# Fitting a nanobody to a Magnetospirillum nucleotidyl transferase domain

An aspartate sits on a strand of this target, with hydrophobic helix surfaces nearby and a scattering of other charges around it. The target is a polymerase nucleotidyl transferase domain-containing protein from an unclassified Magnetospirillum, and the binder is a 126-residue nanobody. All structures and outcomes here are computed, so real binding may differ.

Target sequence: MAKLDDVLAVLRAHADELRARGVLHAGVFGSVARGEDTGESDVDVAVEFDPAHPVGLFQFVAIERTISDLLGSPVDMIELHEMSRPRFRQAVERDRVDAF

Starting nanobody: QVQLQESGGGLVAAGGSLRLSCAASGNTFNINKMGWYRQAPGKERELVASIAIDGSARYADSVKGRFTISRDNAKNTVYLAMASLKPEDTAVYYCAARDAFSPLGPARHPEGWNYWGQGTQVTVSS

Here is the predicted structure of the unmutated complex.
């Protein structure tokens, strides 16, 4: 819980920067969101990109790197889309806590 | 759509070195990460190392300082240089690749990786 609050606070504080890169919404899921992290866990971040701001592969990796640098932790970023993988999508939606 | 082919495995004495290669072919346009998993008999697959297209690399604690992952983007090939090998490193090593826009799960889990090679055996004798 303490790590979740810290992660959310950092994401919210940098929301304008992330939006300028095409990130409309960002949230945390996985072990950090469930309060089950070990301190060495990756932070699982779900993002929604602005459709008017296309994000290619290199931009995707750069955004993930930026979030990791801001958090001081490894990040596993995924794009929230209409996912065809119900189990993975369901797990993300069940756990997700939105930053912005 | 993406095929992964490992090579470079074999038998080596403890303290020795090996270099694994994994060539990717097919529709590699959205592959943001490639990496190596290993599976010893009776154990689950574990992530050994991964590398993103920008060259940033991650390692399991058990191999840090001994193994180096690298990639040649022009050849769509990743390498795992393994030094100071221990009998505990004995396993089948699998190359894996992950699609940035269609992930199957978290990157820390084997199920989160879209494509897999057939594996190459590494055996370290004491």
């Amino acid at each position: 819980m303490a790590k979740l609050d810290d992660v959310l606070a950092v994401l919210r504080a940098h929301a304008d920067e992330l939006r300028a890169r095409g990130v409309l919404h960002a949230g945390v899921f996985g072990s950090v969101a469930r309060g089950e992290d070990t301190g060495e866990s990756d932070v699982d971040v779900a993002v929604e990109f602005d459709p008017a701001h296309p994000v290619g592969l290199f931009q995707f990796v750069a955004i993930e790197r930026t979030i990791s640098d801001l958090l001081g932790s490894p990040v596993d970023m995924i794009e929230l889309h209409e996912m065809s993988r119900p189990r993975f999508r369901q797990a993300v939606e069940r756990d997700r806590v939105d930053a912005f | 759509q993406v095929q992964l082919q490992e090579s470079g495995g074999g038998l080596v004495a403890a303290g020795g070195s090996l270099r694994l290669s994994c060539a990717a072919s097919g529709n590699t346009f959205n592959i943001n990460k490639m990496g190596w998993y290993r599976q010893a008999p009776g154990k689950e697959r574990e992530l050994v190392a991964s590398i993103a297209i920008d060259g940033s690399a991650r390692y399991a604690d058990s191999v840090k300082g001994r193994f180096t992952i690298s990639r040649d983007n022009a050849k769509n090939t990743v390498y795992l240089a393994m030094a100071s090998l221990k009998p505990e490193d004995t396993a089948v090593y699998y190359c894996a690749a992950r699609d940035a826009f269609s992930p199957l799960g978290p990157a820390r889990h084997p199920e989160g990786w879209n494509y897999w090679g057939q594996g190459t055996q590494v055996t370290v004798s004491s």

Numbering runs sequentially along each chain and follows no antibody scheme. Mutations are always in the binder, and each design is compared with the parent, the best design so far.

At the outset, the binder's CDR3 loop pairs Arg98 with that aspartate, target Asp76, and rests against target Leu57, Phe60 and Phe88. From CDR1 and CDR2, binder Lys33 and Arg58 form salt bridges with target Glu64 and Asp42, respectively.

## F101I

Q: Phe101, in CDR3, packs against target Leu57 and Phe60. Is predicted binding increased, decreased or unchanged by F101I?

A: Unchanged, so the parent stays. Isoleucine contacts target Gly56 instead, and the loop gains backbone hydrogen bonds to target Ser84 and Arg85, which may offset the missing ring.

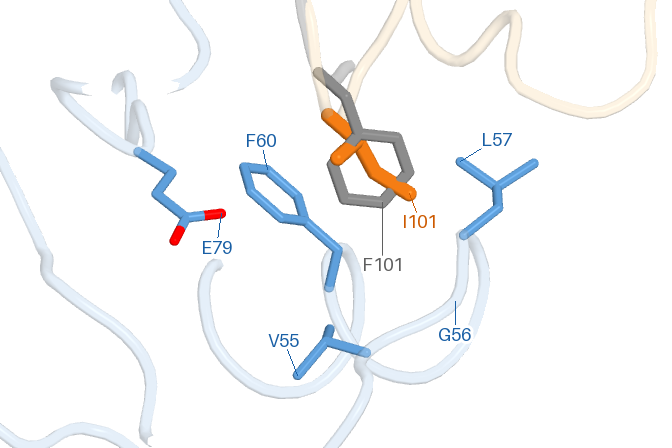
F101I near target Gly56, Leu57 and Phe60, with the old side chain gray, the new one orange and target residues blue. In every panel, a dashed line is a polar contact in that particular model; the discussion ignores those that don't recur across predictions.

## I31S/N32L

Q: In CDR1, Ile31 grazes target Leu57, and Asn32 grazes target Leu57, Phe60 and Val61. Does I31S/N32L enhance modelled binding?

A: No, it reduces it sharply, and the pair is dropped. No reliable binding pose emerges. Such light original contacts do not explain the loss, and either mutation could be responsible.

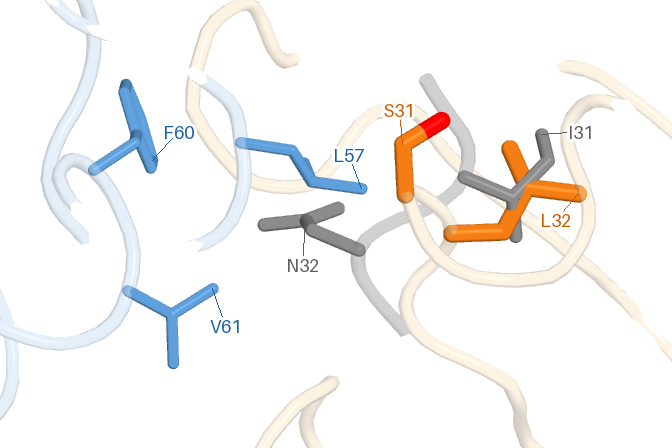
I31S/N32L laid onto the parent's pose, beside target Leu57, Phe60 and Val61.

## N32D

Q: Asn32 lies at the edge of target Leu57, Phe60 and Val61. In the prediction, does N32D help, hurt or make no difference?

A: It makes no real difference and is set aside. The aspartate sits near the like charge of target Glu64, while binder Arg98 gains a hydrogen bond to the backbone of target Met77. Those effects may cancel.

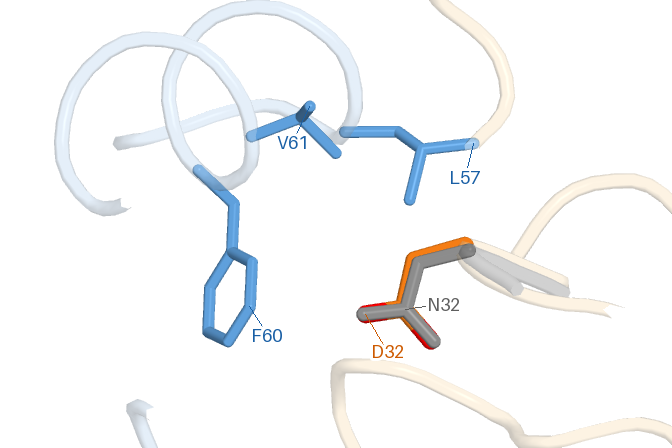
N32D beside target Leu57, Phe60 and Val61.

## N32D/L104G/A107S

Q: Asn32 borders the target's Phe60 helix. In CDR3, Leu104 leans on target Arg85, and the Ala107 backbone hydrogen-bonds to target Asp76. What is the expected outcome of N32D/L104G/A107S?

A: Probably improved binding, and this becomes the parent. Ser107 keeps the backbone bond and adds a side-chain bond to target Asp76, which also gains a salt bridge from binder Lys33. Gly104 bonds backbone to backbone with target Arg85, as binder Pro103 does with target Ser84.

Asp32 still faces target Glu64, and the Arg98 bond to target Met77 reappears. Since N32D alone is neutral, the gain probably needs one or both CDR3 mutations.

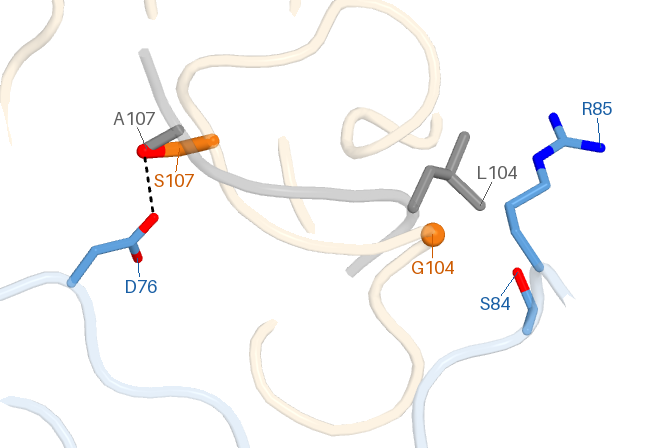
L104G and A107S with target Asp76, Ser84 and Arg85.

## D32N/H109G

Q: Asp32 sits near target Glu64, and His109, in CDR3, packs against target Phe88. Would the binder be expected to bind better or worse after D32N/H109G?

A: Worse, apparently, so the parent stands. Asn32 removes the like-charge pairing, but Gly109 makes no lasting contact, and CDR3 loses hydrogen bonds to target Met77, Ser84 and Arg85. Losing the ring may loosen the loop, though the reversion could contribute too.

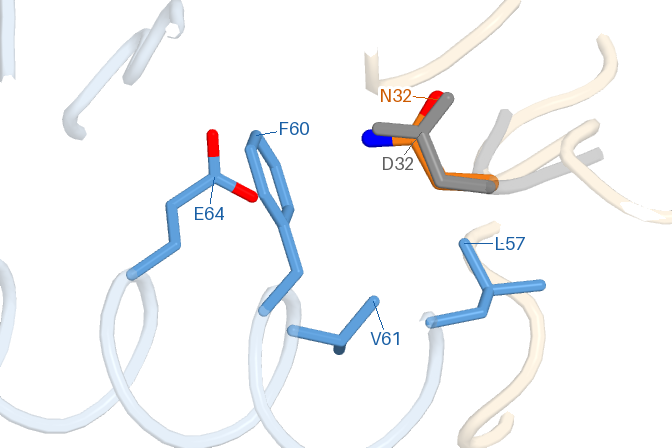
D32N beside target Leu57, Phe60, Val61 and Glu64.

## P103A/G104D

Q: Pro103 rests on target Ile78 and bonds to the backbone of target Ser84, while Gly104 bonds to that of target Arg85. Does P103A/G104D improve predicted recognition of the target?

A: No, recognition is essentially unaffected, and the pair is not kept. Ala103 has no steady contact, while Asp104 forms a salt bridge with target Arg85 and a hydrogen bond to target Ser84. Elsewhere, binder Arg98 and Glu111 lose their bridges to target Asp76 and Arg87, so this looks like an even trade.

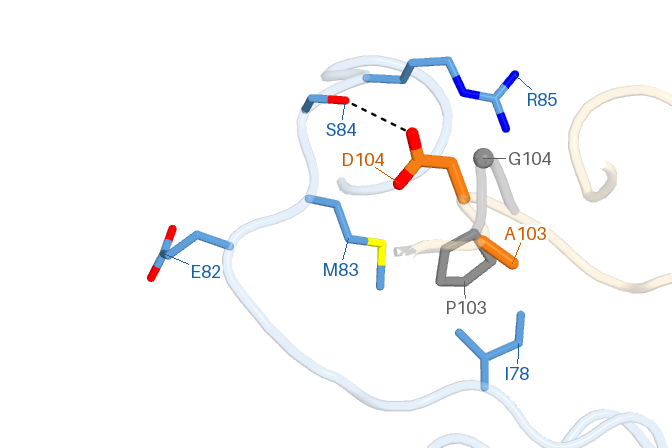
P103A/G104D near target Ile78, Ser84 and Arg85.

## K33A/G105M/S107H

Q: Lys33 bridges target Glu64 and Asp76, Gly105 brushes target Ile78, Met83 and Phe88, and Ser107 bonds twice to target Asp76. How does K33A/G105M/S107H change computed binding?

A: It is greatly decreased, with no convincing pose, and the design is discarded. Removing two partners of target Asp76 while adding bulk to the loop is a plausible cause, but the three mutations cannot be separated.

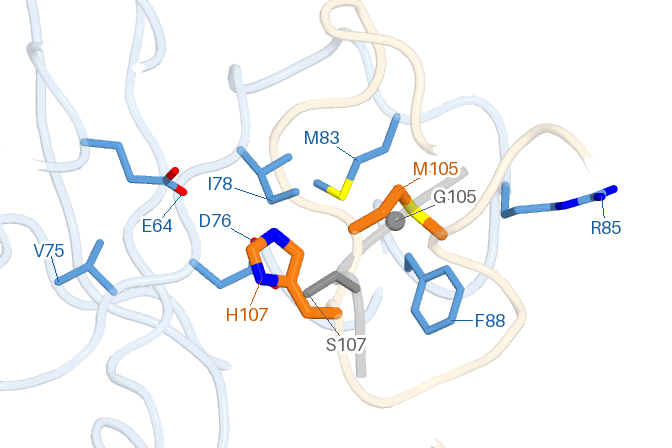
G105M and S107H laid onto the parent's pose, near target Asp76, Ile78, Met83 and Phe88.

## K33R/F101Y

Q: Lys33 pairs with target Glu64 and Asp76, and Phe101 covers target Gly56, Leu57 and Phe60. Does the K33R/F101Y variant enhance predicted binding?

A: No, it reduces it severely, and the parent remains. The complex has no dependable pose. Both swaps preserve the general chemistry, but arginine's broader tip or tyrosine's added hydroxyl may not fit.

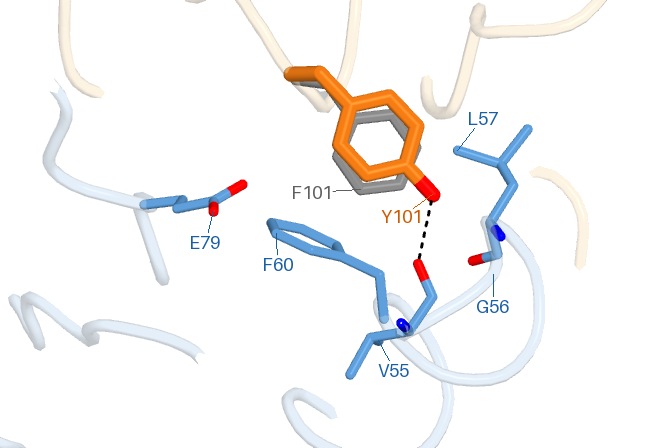
F101Y beside target Gly56, Leu57 and Phe60.

## S56Y/H109W

Q: Ser56, in CDR2, hydrogen-bonds to target Arg65, and His109 lies against target Phe88. How does S56Y/H109W rate in the prediction: helpful, harmful or neutral?

A: It helps, and both mutations carry forward. Tyr56 packs against target Arg65, and Trp109 retains the contact with target Phe88. Broad aromatic rings suit both arginine and phenylalanine neighbours, so either could supply the gain. It comes despite a lost backbone bond to target Arg85 and a lost salt bridge to target Arg87.

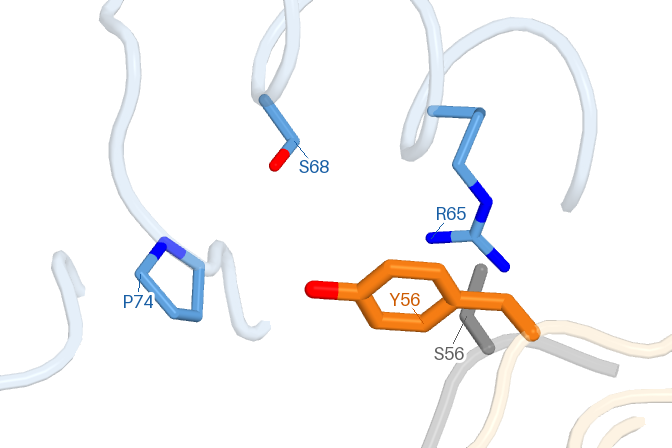
S56Y with target Arg65, Ser68 and Pro74.

## A52V

Q: Ala52, in CDR2, only just reaches target Val61 and Arg65. What binding outcome is expected from A52V?

A: Probably unchanged binding, so alanine stays. Valine packs against target Val61, but binder Lys33 loses its bridge to target Glu64, perhaps offsetting the extra hydrophobic contact.

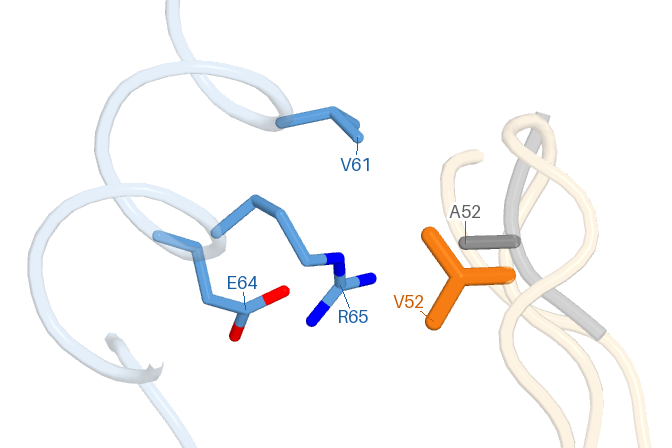
A52V near target Val61, Glu64 and Arg65.

## Y56S/P103I/G105P

Q: Tyr56 lies against target Arg65, Pro103 rests on target Ile78, and Gly105 skims target Ile78 and Met83. Is modelled binding better or worse after Y56S/P103I/G105P?

A: Much worse, with no trustworthy pose, and none of it is kept. Proline restricts the backbone far more than glycine does and could distort CDR3, although the bulkier Ile103 and the lost tyrosine are also suspects.

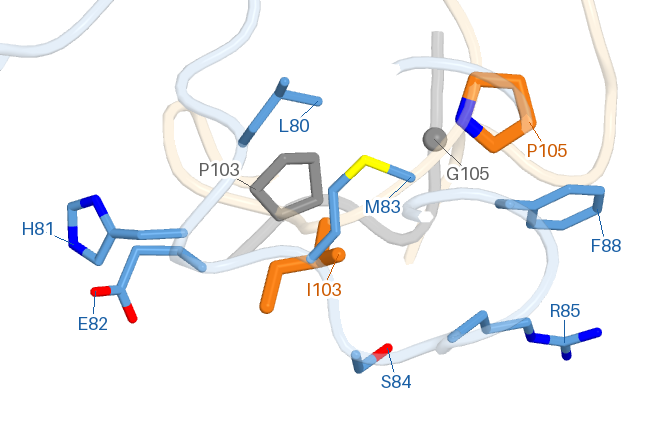
P103I and G105P laid onto the parent's pose, near target Met83, Ser84, Arg85 and Phe88.

## F29D

Q: Binder Phe29, in CDR1, makes glancing contact with target Leu57. Does F29D confer better recognition in the prediction?

A: No, recognition is unaffected, and the parent stays. Aspartate makes the same faint contact. Tolerance of so drastic a swap suggests that this position contributes little to the interface.

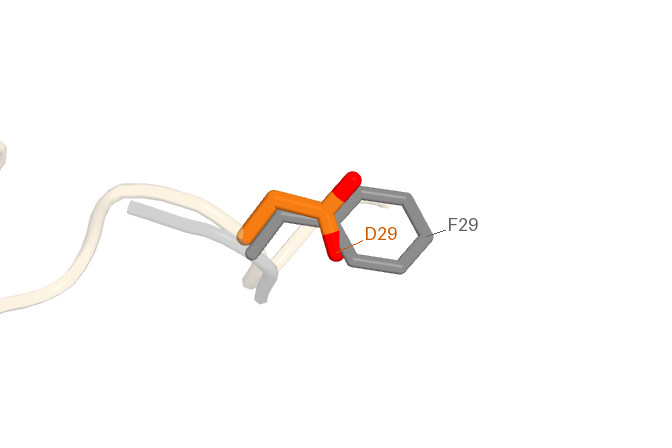
F29D, with no target residue close enough to be drawn.

## G105M/S107K

Q: Gly105 sits lightly against target Ile78 and Met83, and Ser107 holds target Asp76 through backbone and side chain. Does G105M/S107K increase, decrease or preserve predicted binding?

A: It decreases it steeply, and the pair is dropped. Lys107 reaches target Asp42 for a salt bridge but lacks serine's side-chain bond to target Asp76. Met105 packs against target Phe88, while binder Trp109 loses that contact. The new interactions seem poor substitutes for the old.

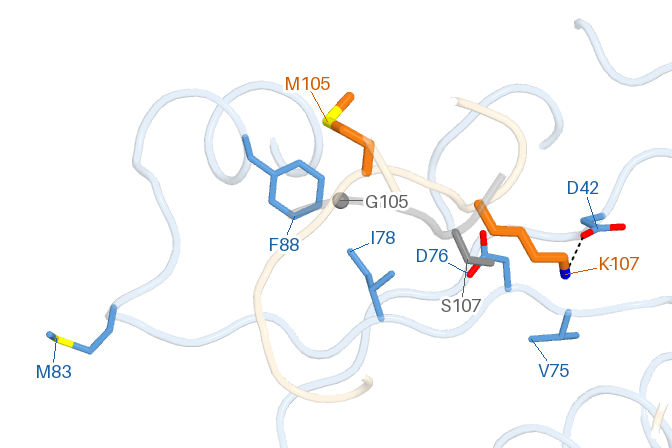
G105M/S107K near target Asp42, Asp76 and Phe88.

## A100F

Q: Ala100, in CDR3, packs against target Phe60. Is the A100F variant predicted to enhance binding?

A: No, binding is about unaltered, and the mutation is left out. Phe100 covers target Gly56, Leu57 and Phe60, exactly the contacts that binder Phe101 now loses. One ring apparently just replaces the other.

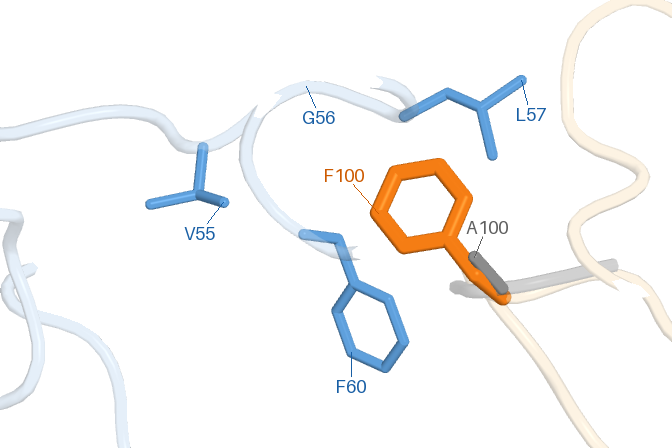
A100F against target Gly56, Leu57 and Phe60.

## P103A

Q: Pro103 rests on target Ile78. Is P103A alone expected to help, hurt or be neutral?

A: It helps, and this becomes the parent. Ala103 only grazes target Ile78 and Phe88, while the binder's Phe101 backbone gains a hydrogen bond to target His81. Binder Lys33 loses its bridge to target Glu64.

Removing proline may let the loop settle differently, though the contacts explain the gain only partly. The same mutation gives no gain alongside G104D in an earlier parent, so context appears to matter.

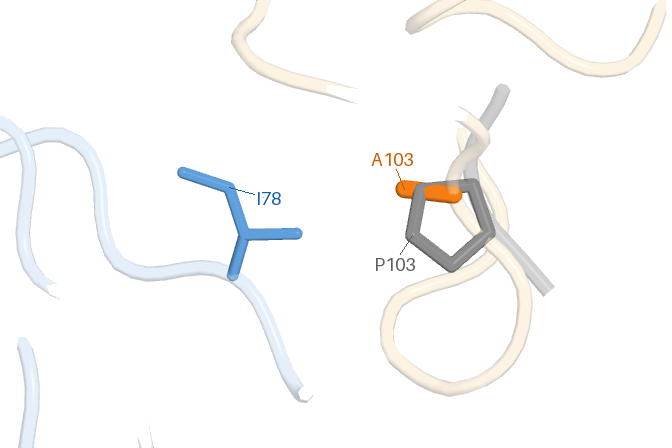
P103A beside target Ile78.

## D32Y/P106S/W109H

Q: Asp32 is near target Glu64. Pro106 packs against target Phe29 and Phe88, and Trp109 against target Arg87, Phe88 and Ala91. What outcome is expected from D32Y/P106S/W109H?

A: Probably much diminished binding, so the parent holds. Tyr32 packs against target Phe60 and Val61, and Ser106 bonds to target Asp76, but His109 has no stable contact. Giving up two partners of target Phe88 likely costs more than the new contacts return.

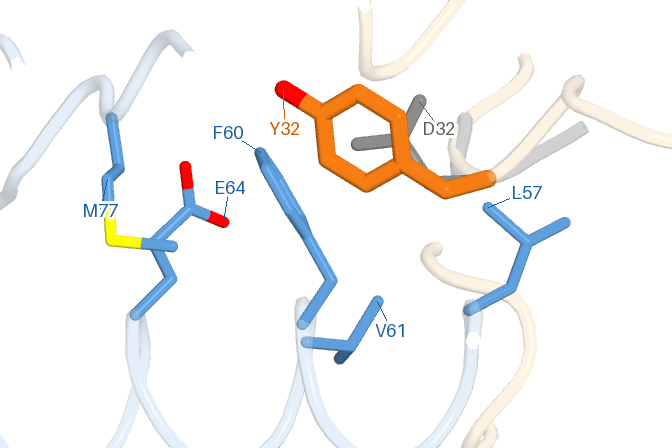
D32Y near target Phe60, Val61 and Glu64.

## Y56Q/R58I

Q: In CDR2, Tyr56 packs against target Arg65, while Arg58 bridges target Asp42 and leans on target Pro74. Should the binder bind better or worse after Y56Q/R58I?

A: Far worse, in the prediction, and the pair is discarded. Gln56 bonds to target Ser68 instead. Ile58 still touches target Asp42 and Pro74 but offers no charge, and binder Arg108 switches from target Asp44 to Asp42. The lost ring, the lost charge or both may account for the drop.

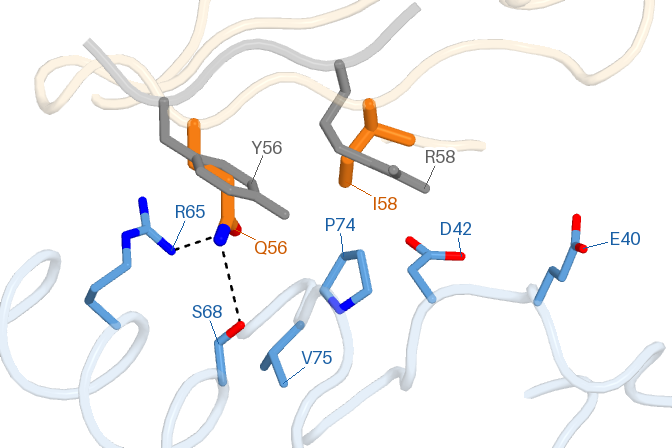
Y56Q/R58I near target Asp42, Arg65, Ser68 and Pro74.

## A100D

Q: Ala100 sits against target Phe60. Does A100D improve computed recognition of the target?

A: No, recognition worsens greatly, and alanine stays. Asp100 presses against target Leu57 and Phe60, and binder Phe101 loses target Gly56 and Leu57. Since phenylalanine is tolerated at position 100, the likely problem is putting a charge on a hydrophobic surface.

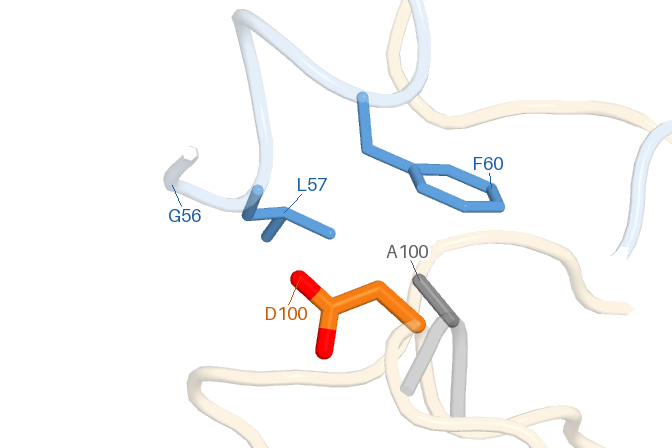
A100D beside target Gly56, Leu57 and Phe60.

## F101A

Q: Phe101 now packs against target Phe49, Gly56, Leu57 and Phe60, and its backbone bonds to target His81. Is predicted binding increased, decreased or unchanged by F101A?

A: Strongly decreased, so phenylalanine stays. Alanine merely brushes target Glu79 and His81, and the return of the binder's Lys33 bridge to target Glu64 does not compensate. With isoleucine tolerated in the starting design, this position seems to need hydrophobic bulk.

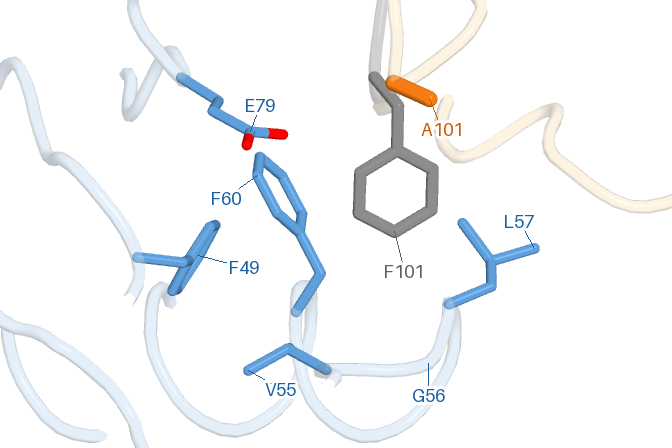
F101A near target Phe49, Gly56, Leu57 and Phe60.

## The resulting nanobody

The best design is N32D/S56Y/P103A/L104G/A107S/H109W. It is predicted to bind far better than the start, with a confidently modelled interface.

Final sequence: QVQLQESGGGLVAAGGSLRLSCAASGNTFNIDKMGWYRQAPGKERELVASIAIDGYARYADSVKGRFTISRDNAKNTVYLAMASLKPEDTAVYYCAARDAFSAGGPSRWPEGWNYWGQGTQVTVSS

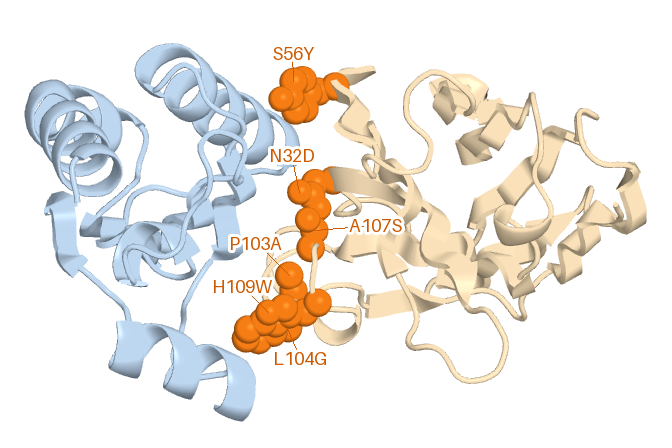
The final complex, with the target pale blue, the binder pale orange and side chains that differ from the start as orange spheres.

## What this target wants from a binder

The predictions favor a cluster of polar partners for target Asp76: salt bridges from binder Lys33 and Arg98, and hydrogen bonds from a small Ser107. Binder Arg58 and Arg108 meet the neighbouring acids, target Asp42 and Asp44. The bridge to target Glu64 appears dispensable.

They also favor covering two hydrophobic patches. The one around target Leu57 and Phe60 takes a large nonpolar side chain at binder position 101, with an uncharged neighbour at 100. The one around target Phe88 takes binder Pro106 and Trp109. Target Arg65 is met by the ring of binder Tyr56 and the charge of binder Asp54. Between the two patches, CDR3 does best with small residues: Ala103, Gly104 and Gly105.

The clearest things to avoid, by these predictions, are an acid at binder position 100 and a tiny side chain at 101. Designs that replace Lys33, Arg58, Gly105 or Ser107, or strip the packing from target Phe88, also fare poorly, though each carries other mutations that may share the blame.